# Fitting a minibinder to a nucleoside deaminase

On the nucleoside deaminase of *Paraburkholderia sediminicola*, a helix rich in alanine and leucine lies beside an exposed strand, forming a hydrophobic patch with a charged rim. A 77-residue minibinder covers this surface with two helices.

Target sequence: MTLDIATEPSQLGERDMALLRAAIALADESRRNGHHPFAAIVADEHGNVVASAGNNSMPPEGDPTQHAELVAAAKAARLLTPEALAKCTLFTSAEPCCMCAGAIYWCNIGRVVYALSEHRLLGLTGDHAENPTFSLPCREVFVRGQRHIDVVGPLLEDEAAGSHLGFWS

Starting binder: DNEEEEEELEELLEILNTILYALPDAQAEVIKKAGGNPSEEDEEILYNIGKAIVLVIELIDDLREELHEVREASHHQ

Computed backbone of the complex, before any changes:
Amino acid sequence: MTLDIATEPSQLGERDMALLRAAIALADESRRNGHHPFAAIVADEHGNVVASAGNNSMPPEGDPTQHAELVAAAKAARLLTPEALAKCTLFTSAEPCCMCAGAIYWCNIGRVVYALSEHRLLGLTGDHAENPTFSLPCREVFVRGQRHIDVVGPLLEDEAAGSHLGFWS
Amino acid sequence: DNEEEEEELEELLEILNTILYALPDAQAEVIKKAGGNPSEEDEEILYNIGKAIVLVIELIDDLREELHEVREASHHQ
Repeated sequence: MTLDIATEPSQLGERDMALLRAAIALADESRRNGHHPFAAIVADEHGNVVASAGNNSMPPEGDPTQHAELVAAAKAARLLTPEALAKCTLFTSAEPCCMCAGAIYWCNIGRVVYALSEHRLLGLTGDHAENPTFSLPCREVFVRGQRHIDVVGPLLEDEAAGSHLGFWS
Repeated sequence: DNEEEEEELEELLEILNTILYALPDAQAEVIKKAGGNPSEEDEEILYNIGKAIVLVIELIDDLREELHEVREASHHQ
């Protein structure tokens, strides 16, 4: 079965935009708490929030693998069946790195909506040692998998970039 | 009992999700009306809405964990 028709372009609704803005607000809070300004929210097919997370990549409470998307996806996977997860959307303040893309794939999440592109993020962080990006887009990771994952973004980039600029300017 | 507690948690989550969706829309309206030049009062409103969003989501997270535990207890009975 190739079709997917499940591969048709997804539509963005007002609820998708609302949850993406909520992820940006969580990213602001993550920065206020001393973490990197990144956050993710997982919502079910009805738009109900299932799980959320900010960045937790620094010791002693966290470790470098605990990016917002990975943590939120793992939390959702503990709470829902794979069938329910396949109907979930992960909303994230920034384009997932390849590690987080792998986590999203293994957690069986069916759709990703992201705000700030990795390209634009790089322009904000420059060569900051704490953000050594891979240059491997999440879309390239997902197309190598055995199931379709719908990816929408970038969106609201100015709003998402504000979480980074407001504190540095 | 567990069934009554489950129903109460589900009702609270539904209310919180409803509130959650209203908050980013309010944020967007403030931004739109400011026309790219928000006053200090606009910025304070946006900050407070953002904090409200965070608090609602944090409560949803807590209640989701509690609901999961209640459901697990019911299924293991």

Every structure here, and every verdict on whether binding rises, falls or holds, is computed rather than measured. Each mutant is made from the working design, the best binder so far, and compared with it.

## The central patch and its neighbouring loop

Problem: Binder Ala28 grazes target Arg21, and binder Ile57 rests on target Leu26. What does A28P/I57M do?

Solution: Predicted affinity is about the same, so the working design stays. Pro28 meets target Arg21, and Met57 reaches target Ile41 and Val49 as well as Leu26, but the extra contact brings no clear benefit.

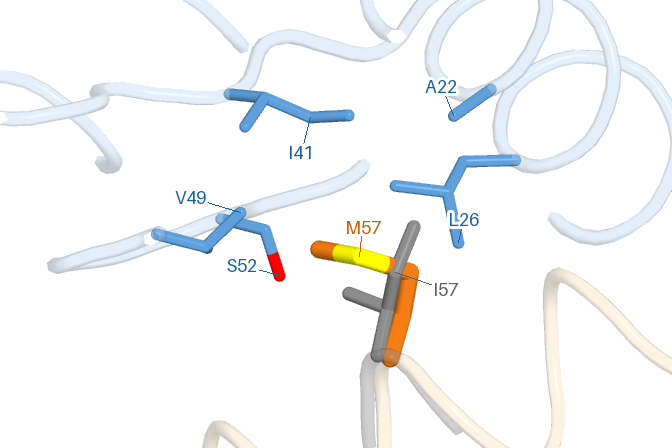
I57M near target Leu26, Ile41 and Val49, with the old side chain gray, the new one orange and target residues blue. The close-ups each come from a single predicted structure, whose polar contacts are dashed; a bond that most other predictions lack is treated as absent in the text.

Problem: Binder Asn17 touches target Asn48 and hydrogen-bonds to the Val49 backbone. Binder Tyr21 lies against target Arg15, Ala18, Leu19 and Gly47, bonding to the Gly47 backbone, while binder Glu7 has no steady partner. How does E7A/N17K/Y21K fare?

Solution: It is a far poorer predicted binder and is dropped. Its placement is too uncertain to read contacts from, though lysines plausibly cannot replace the ring packing and backbone bonds.

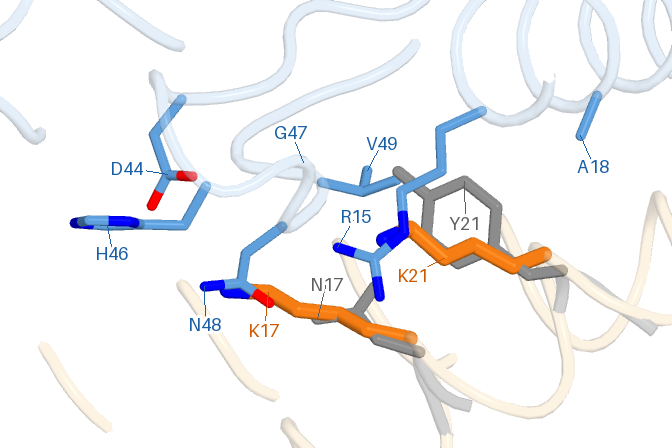
Y21K and N17K laid onto the earlier pose, near target Arg15, Gly47, Asn48 and Val49.

## The strand edge and the helix face

Problem: Binder Asp61 hydrogen-bonds to target Ser52 and forms a salt bridge with Lys75. Binder Arg64 pairs with target Asp44, bonds to the Val49 backbone and touches Val50. What follows from D61Q/R64M?

Solution: The modelled interaction gets stronger, and both replacements are kept. Gln61 retains the bonds to target Ser52 while packing against Val49, Ala51 and Ser52, and Met64 meets target Asn48. Packing may be worth more here than salt bridges that compete with water.

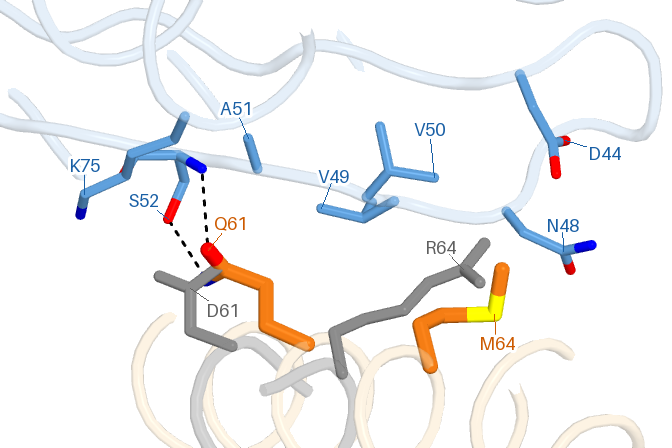
D61Q/R64M beside target Asp44, Asn48, Val49, Ser52 and Lys75.

Problem: Binder Leu20 brushes target Leu19 and Val49, and binder Lys51 forms a salt bridge with target Glu29. What happens with L20N/K51L?

Solution: Predicted affinity is much lower, and the mutant is discarded. The Asn20 backbone bonds to target Arg15, Leu51 loses the salt bridge, and binder Tyr21 leaves target Ala18. A polar side chain beside the hydrophobic patch may account for part of the cost.

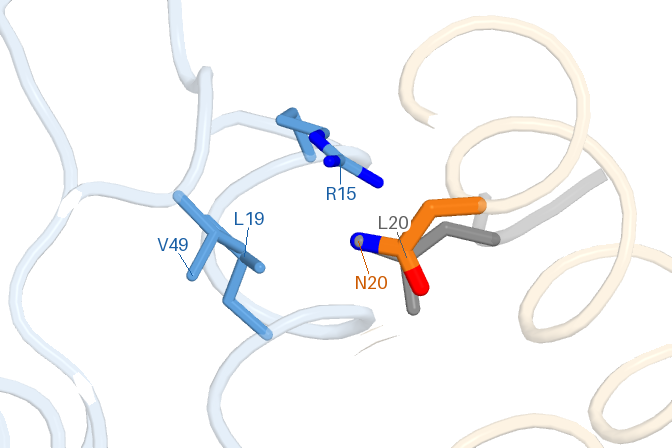
L20N near target Arg15, Leu19 and Val49.

Problem: Binder Pro24 sits against target Ala18 and Arg21, while binder Gly50 and Leu59 make no lasting contact. How does P24V/G50K/L59T compare?

Solution: This better predicted binder becomes the working design. Val24 keeps proline's partners, Lys50 lies on target Ala25 and pairs with Asp28, and Thr59 stays off the interface. The salt bridge may help, as may removing proline and glycine from helices.

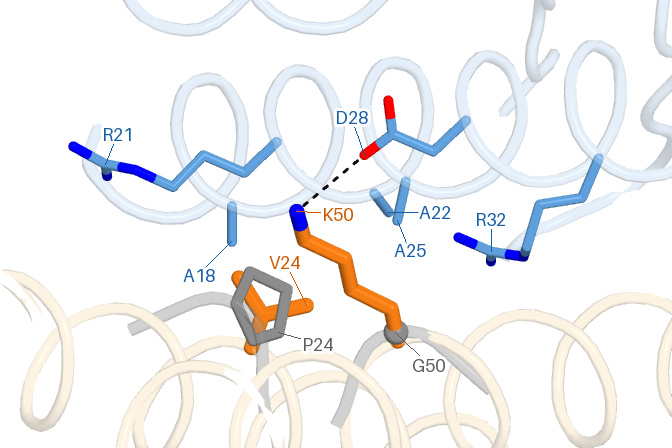
P24V and G50K with target Ala18, Arg21, Ala25 and Asp28.

## Around target Asn48, Val49 and Val50

Problem: Binder Asn17 touches target Asn48 and bonds to the backbone of Val49, a residue that binder Ile60 also contacts. What does N17T/I60A change?

Solution: The modelled interaction gets weaker, so neither replacement stays. Thr17 bonds to target Asn48 instead, and Ala60 still touches Val49. The lost backbone bond or the smaller hydrophobic side chain could be responsible.

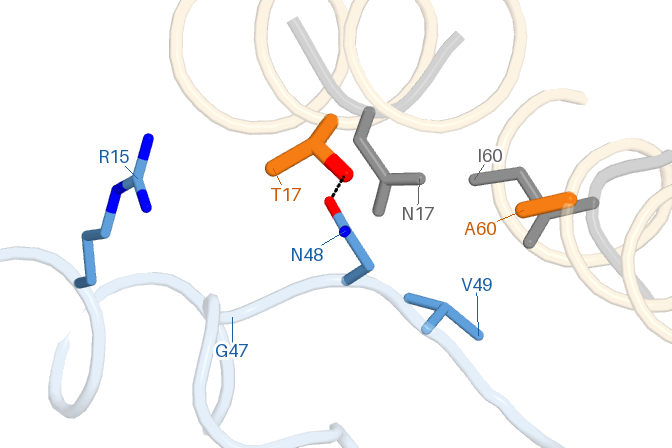
N17T/I60A beside target Asn48 and Val49.

Problem: Binder Met64 leans on target Val50, and binder Glu65 skims target Leu79. Where does M64L/E65A lead?

Solution: It leads to much lower predicted affinity and is set aside. Leu64 still meets target Val50, and Ala65 loses only a marginal contact. These changes do not explain so large a drop.

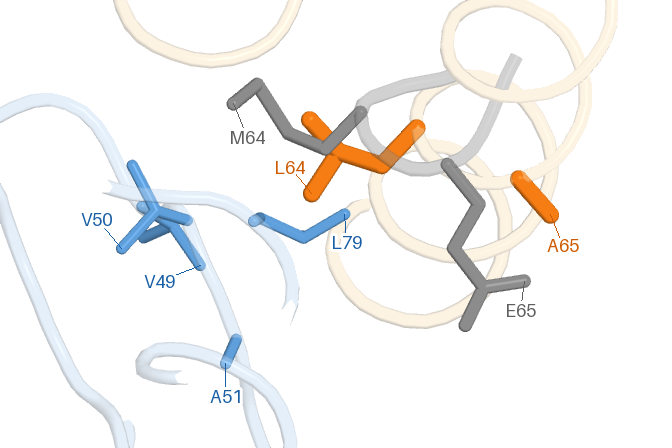
M64L/E65A near target Val50 and Leu79.

Problem: Binder Asn17 and Ile60 hold target Val49 through a backbone bond and packing, respectively. What about N17R/I60L?

Solution: The result is a far poorer predicted binder, and the working design stands. The pose shifts, with Arg17 bonding to target Asn48 and Leu60 remaining on Val49. Arginine may be too long to reproduce asparagine's backbone bond.

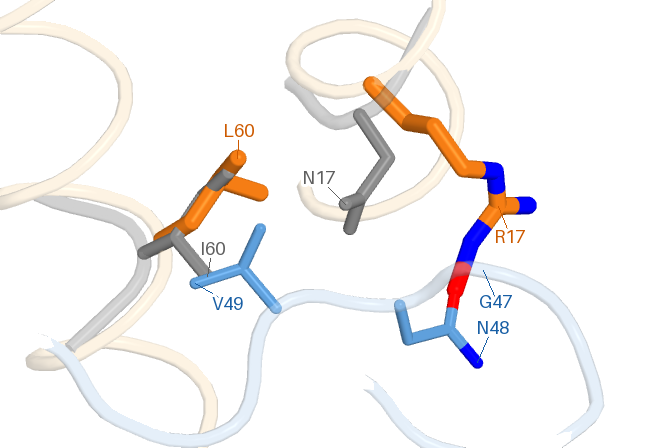
N17R/I60L with target Gly47, Asn48 and Val49.

Problem: Binder Tyr21 spans the target's helix and Gly47 loop, while binder Ile53 and Ile57 touch target Ala22 and Leu26, respectively. How does Y21S/I53L/I57L perform?

Solution: The modelled interaction gets much weaker, and nothing is carried forward. Ser21 bonds to target Arg15, Leu53 scarcely reaches Ala25, and Leu57 moves to Ile41 and Val49. Lost packing along the target helix is a likely cause, though no single replacement can be blamed.

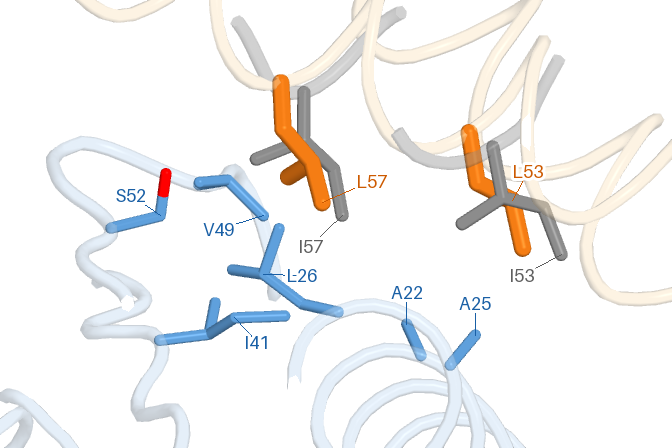
I57L and I53L near target Ala22, Ala25, Leu26, Ile41 and Val49.

Problem: Binder Asn17 bonds to the target's Val49 backbone, and binder His68 rests on target Leu79. What is the effect of N17F/H68Y?

Solution: Predicted affinity is far lower, so the pair is dropped. Tyr68 keeps the contact with target Leu79, and Phe17 lies against Asn48 and Val49. Phenylalanine's side chain cannot supply the backbone bond, which again suggests that this bond matters.

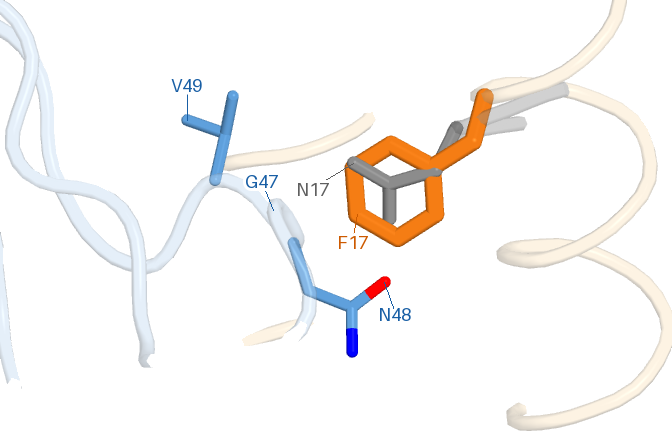
N17F beside target Gly47, Asn48 and Val49.

## From the central patch out to the rim

Problem: Binder Ile31 only just reaches target Glu159, and binder Ile57 sits on target Leu26. What comes of I31R/I57L?

Solution: Predicted affinity is higher, and both replacements join the working design. Arg31 forms a salt bridge with target Glu159, while Leu57 covers Leu26, Ile41 and Val49. Met57 reaches the same residues in an earlier mutant without a gain, so the salt bridge may be the difference, but neither replacement is tested alone.

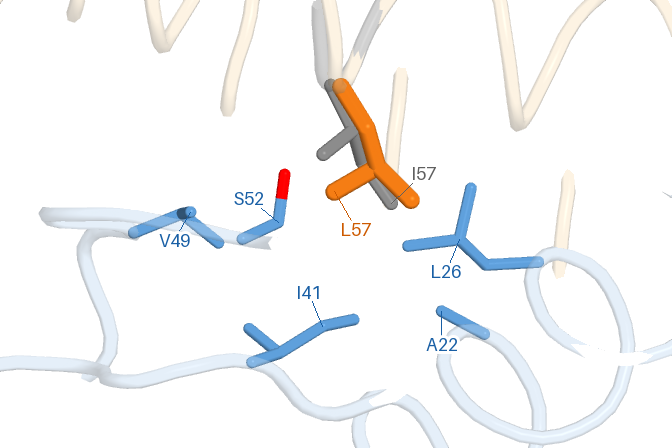
I57L among target Leu26, Ile41 and Val49.

Problem: Binder Leu63 and Glu72 have no steady target partners. Does L63D/E72Q matter?

Solution: The modelled interaction is essentially unchanged, and the mutant is not adopted. Neither new side chain engages the target, which probably explains the tolerance.

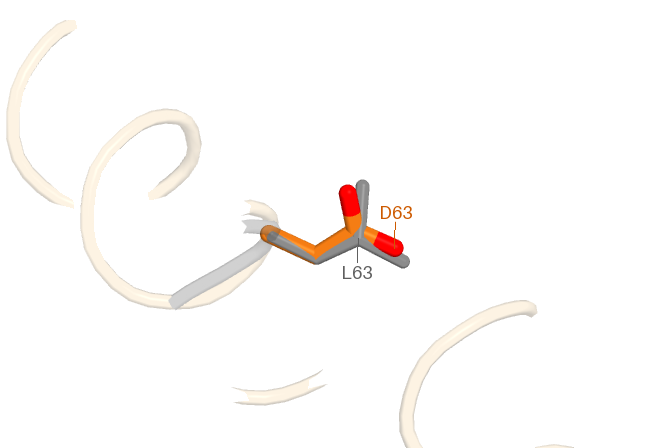
L63D, with no target residue close enough to be drawn.

Problem: Binder Tyr47 lies against target Arg32, and binder Lys51 now lacks a lasting contact. How does Y47F/K51Q do?

Solution: Predicted affinity holds roughly level, leaving the working design in place. Phe47 still meets target Arg32, and Gln51 grazes Glu29 and Arg32. The tyrosine hydroxyl appears dispensable.

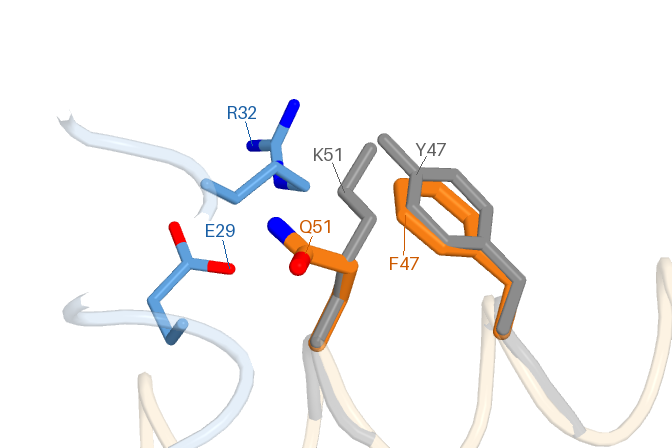
Y47F/K51Q near target Glu29 and Arg32.

Problem: Binder Gln27 lightly touches target Arg21, Ala25 and Glu159, while binder Tyr47 contacts Arg32. What does Q27A/Y47F bring?

Solution: It is a comparable predicted binder and is not kept. Ala27 has no steady contact, and Phe47 stays on target Arg32. Glutamine's glancing contacts seem to add little.

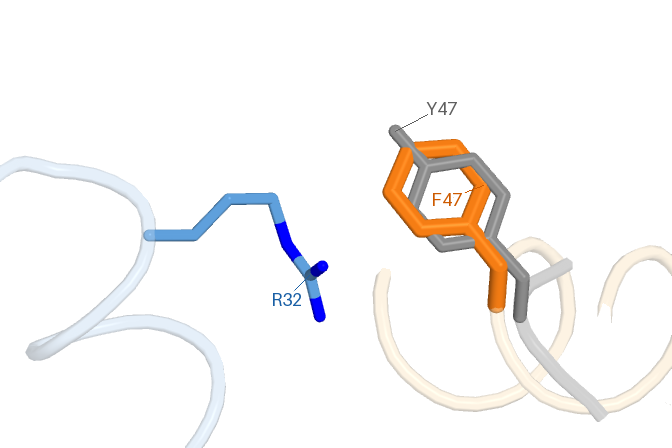
Y47F beside target Arg32.

## Where the target helix meets the loop

Problem: Binder Tyr21 covers target Arg15, Ala18, Leu19 and Gly47 and bonds to the Gly47 backbone, while binder Ile60 touches Val49. How does Y21Q/I60Y turn out?

Solution: The modelled interaction gets far weaker, and the mutant is rejected. Gln21 engages only target Arg15, Tyr60 bonds to the Val49 backbone and touches Val50, and binder Arg31 loses its salt bridge. Glutamine probably cannot replace the broad ring, and the bulk of Tyr60 may also disturb the fit.

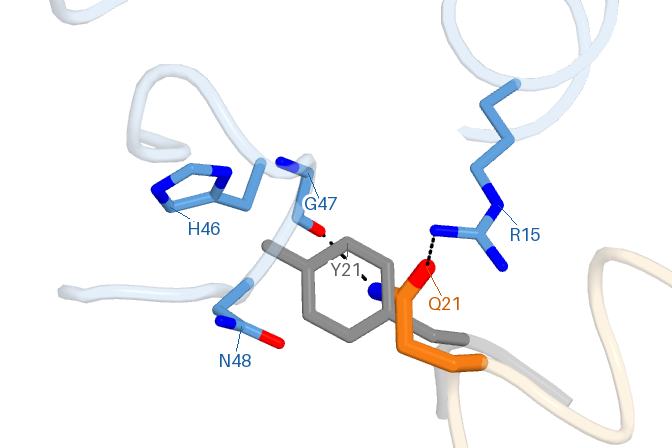
Y21Q near target Arg15 and Gly47, with the old binder laid onto the new pose.

## The whole interface

The best design carries P24V/I31R/G50K/I57L/L59T/D61Q/R64M. It is a far better predicted binder than the start, with a confidently modelled interface.

Final binder: DNEEEEEELEELLEILNTILYALVDAQAEVRKKAGGNPSEEDEEILYNIKKAIVLVLETIQDLMEELHEVREASHHQ

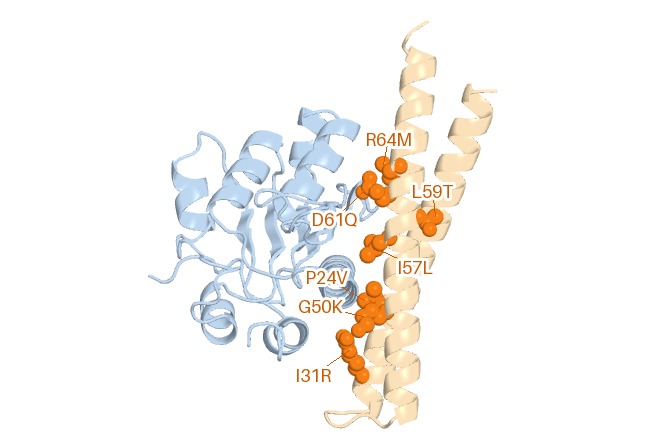
The final complex, with the target pale blue, the binder pale orange and side chains that differ from the start as orange spheres.

The predictions favor hydrogen bonds to the target's backbone: binder Asn17 to Val49, Tyr21 to Gly47, Gln61 to Ser52 and His68 to Arg78. They also favor moderately sized hydrophobic side chains in the middle, with binder Val24, Ile53 and Val54 on the target helix and Leu57, Ile60 and Met64 reaching the strands. At the rim, positive charges appear to suit the target's acids, binder Arg31 pairing with Glu159 and Lys50 with Asp28, while either tyrosine or phenylalanine at binder position 47 serves against target Arg32.

The predictions argue most consistently against giving up binder Asn17, Tyr21 or Ile60, and they also disfavor L20N/K51L and M64L/E65A. Because every mutant combines replacements, each position's share remains an inference.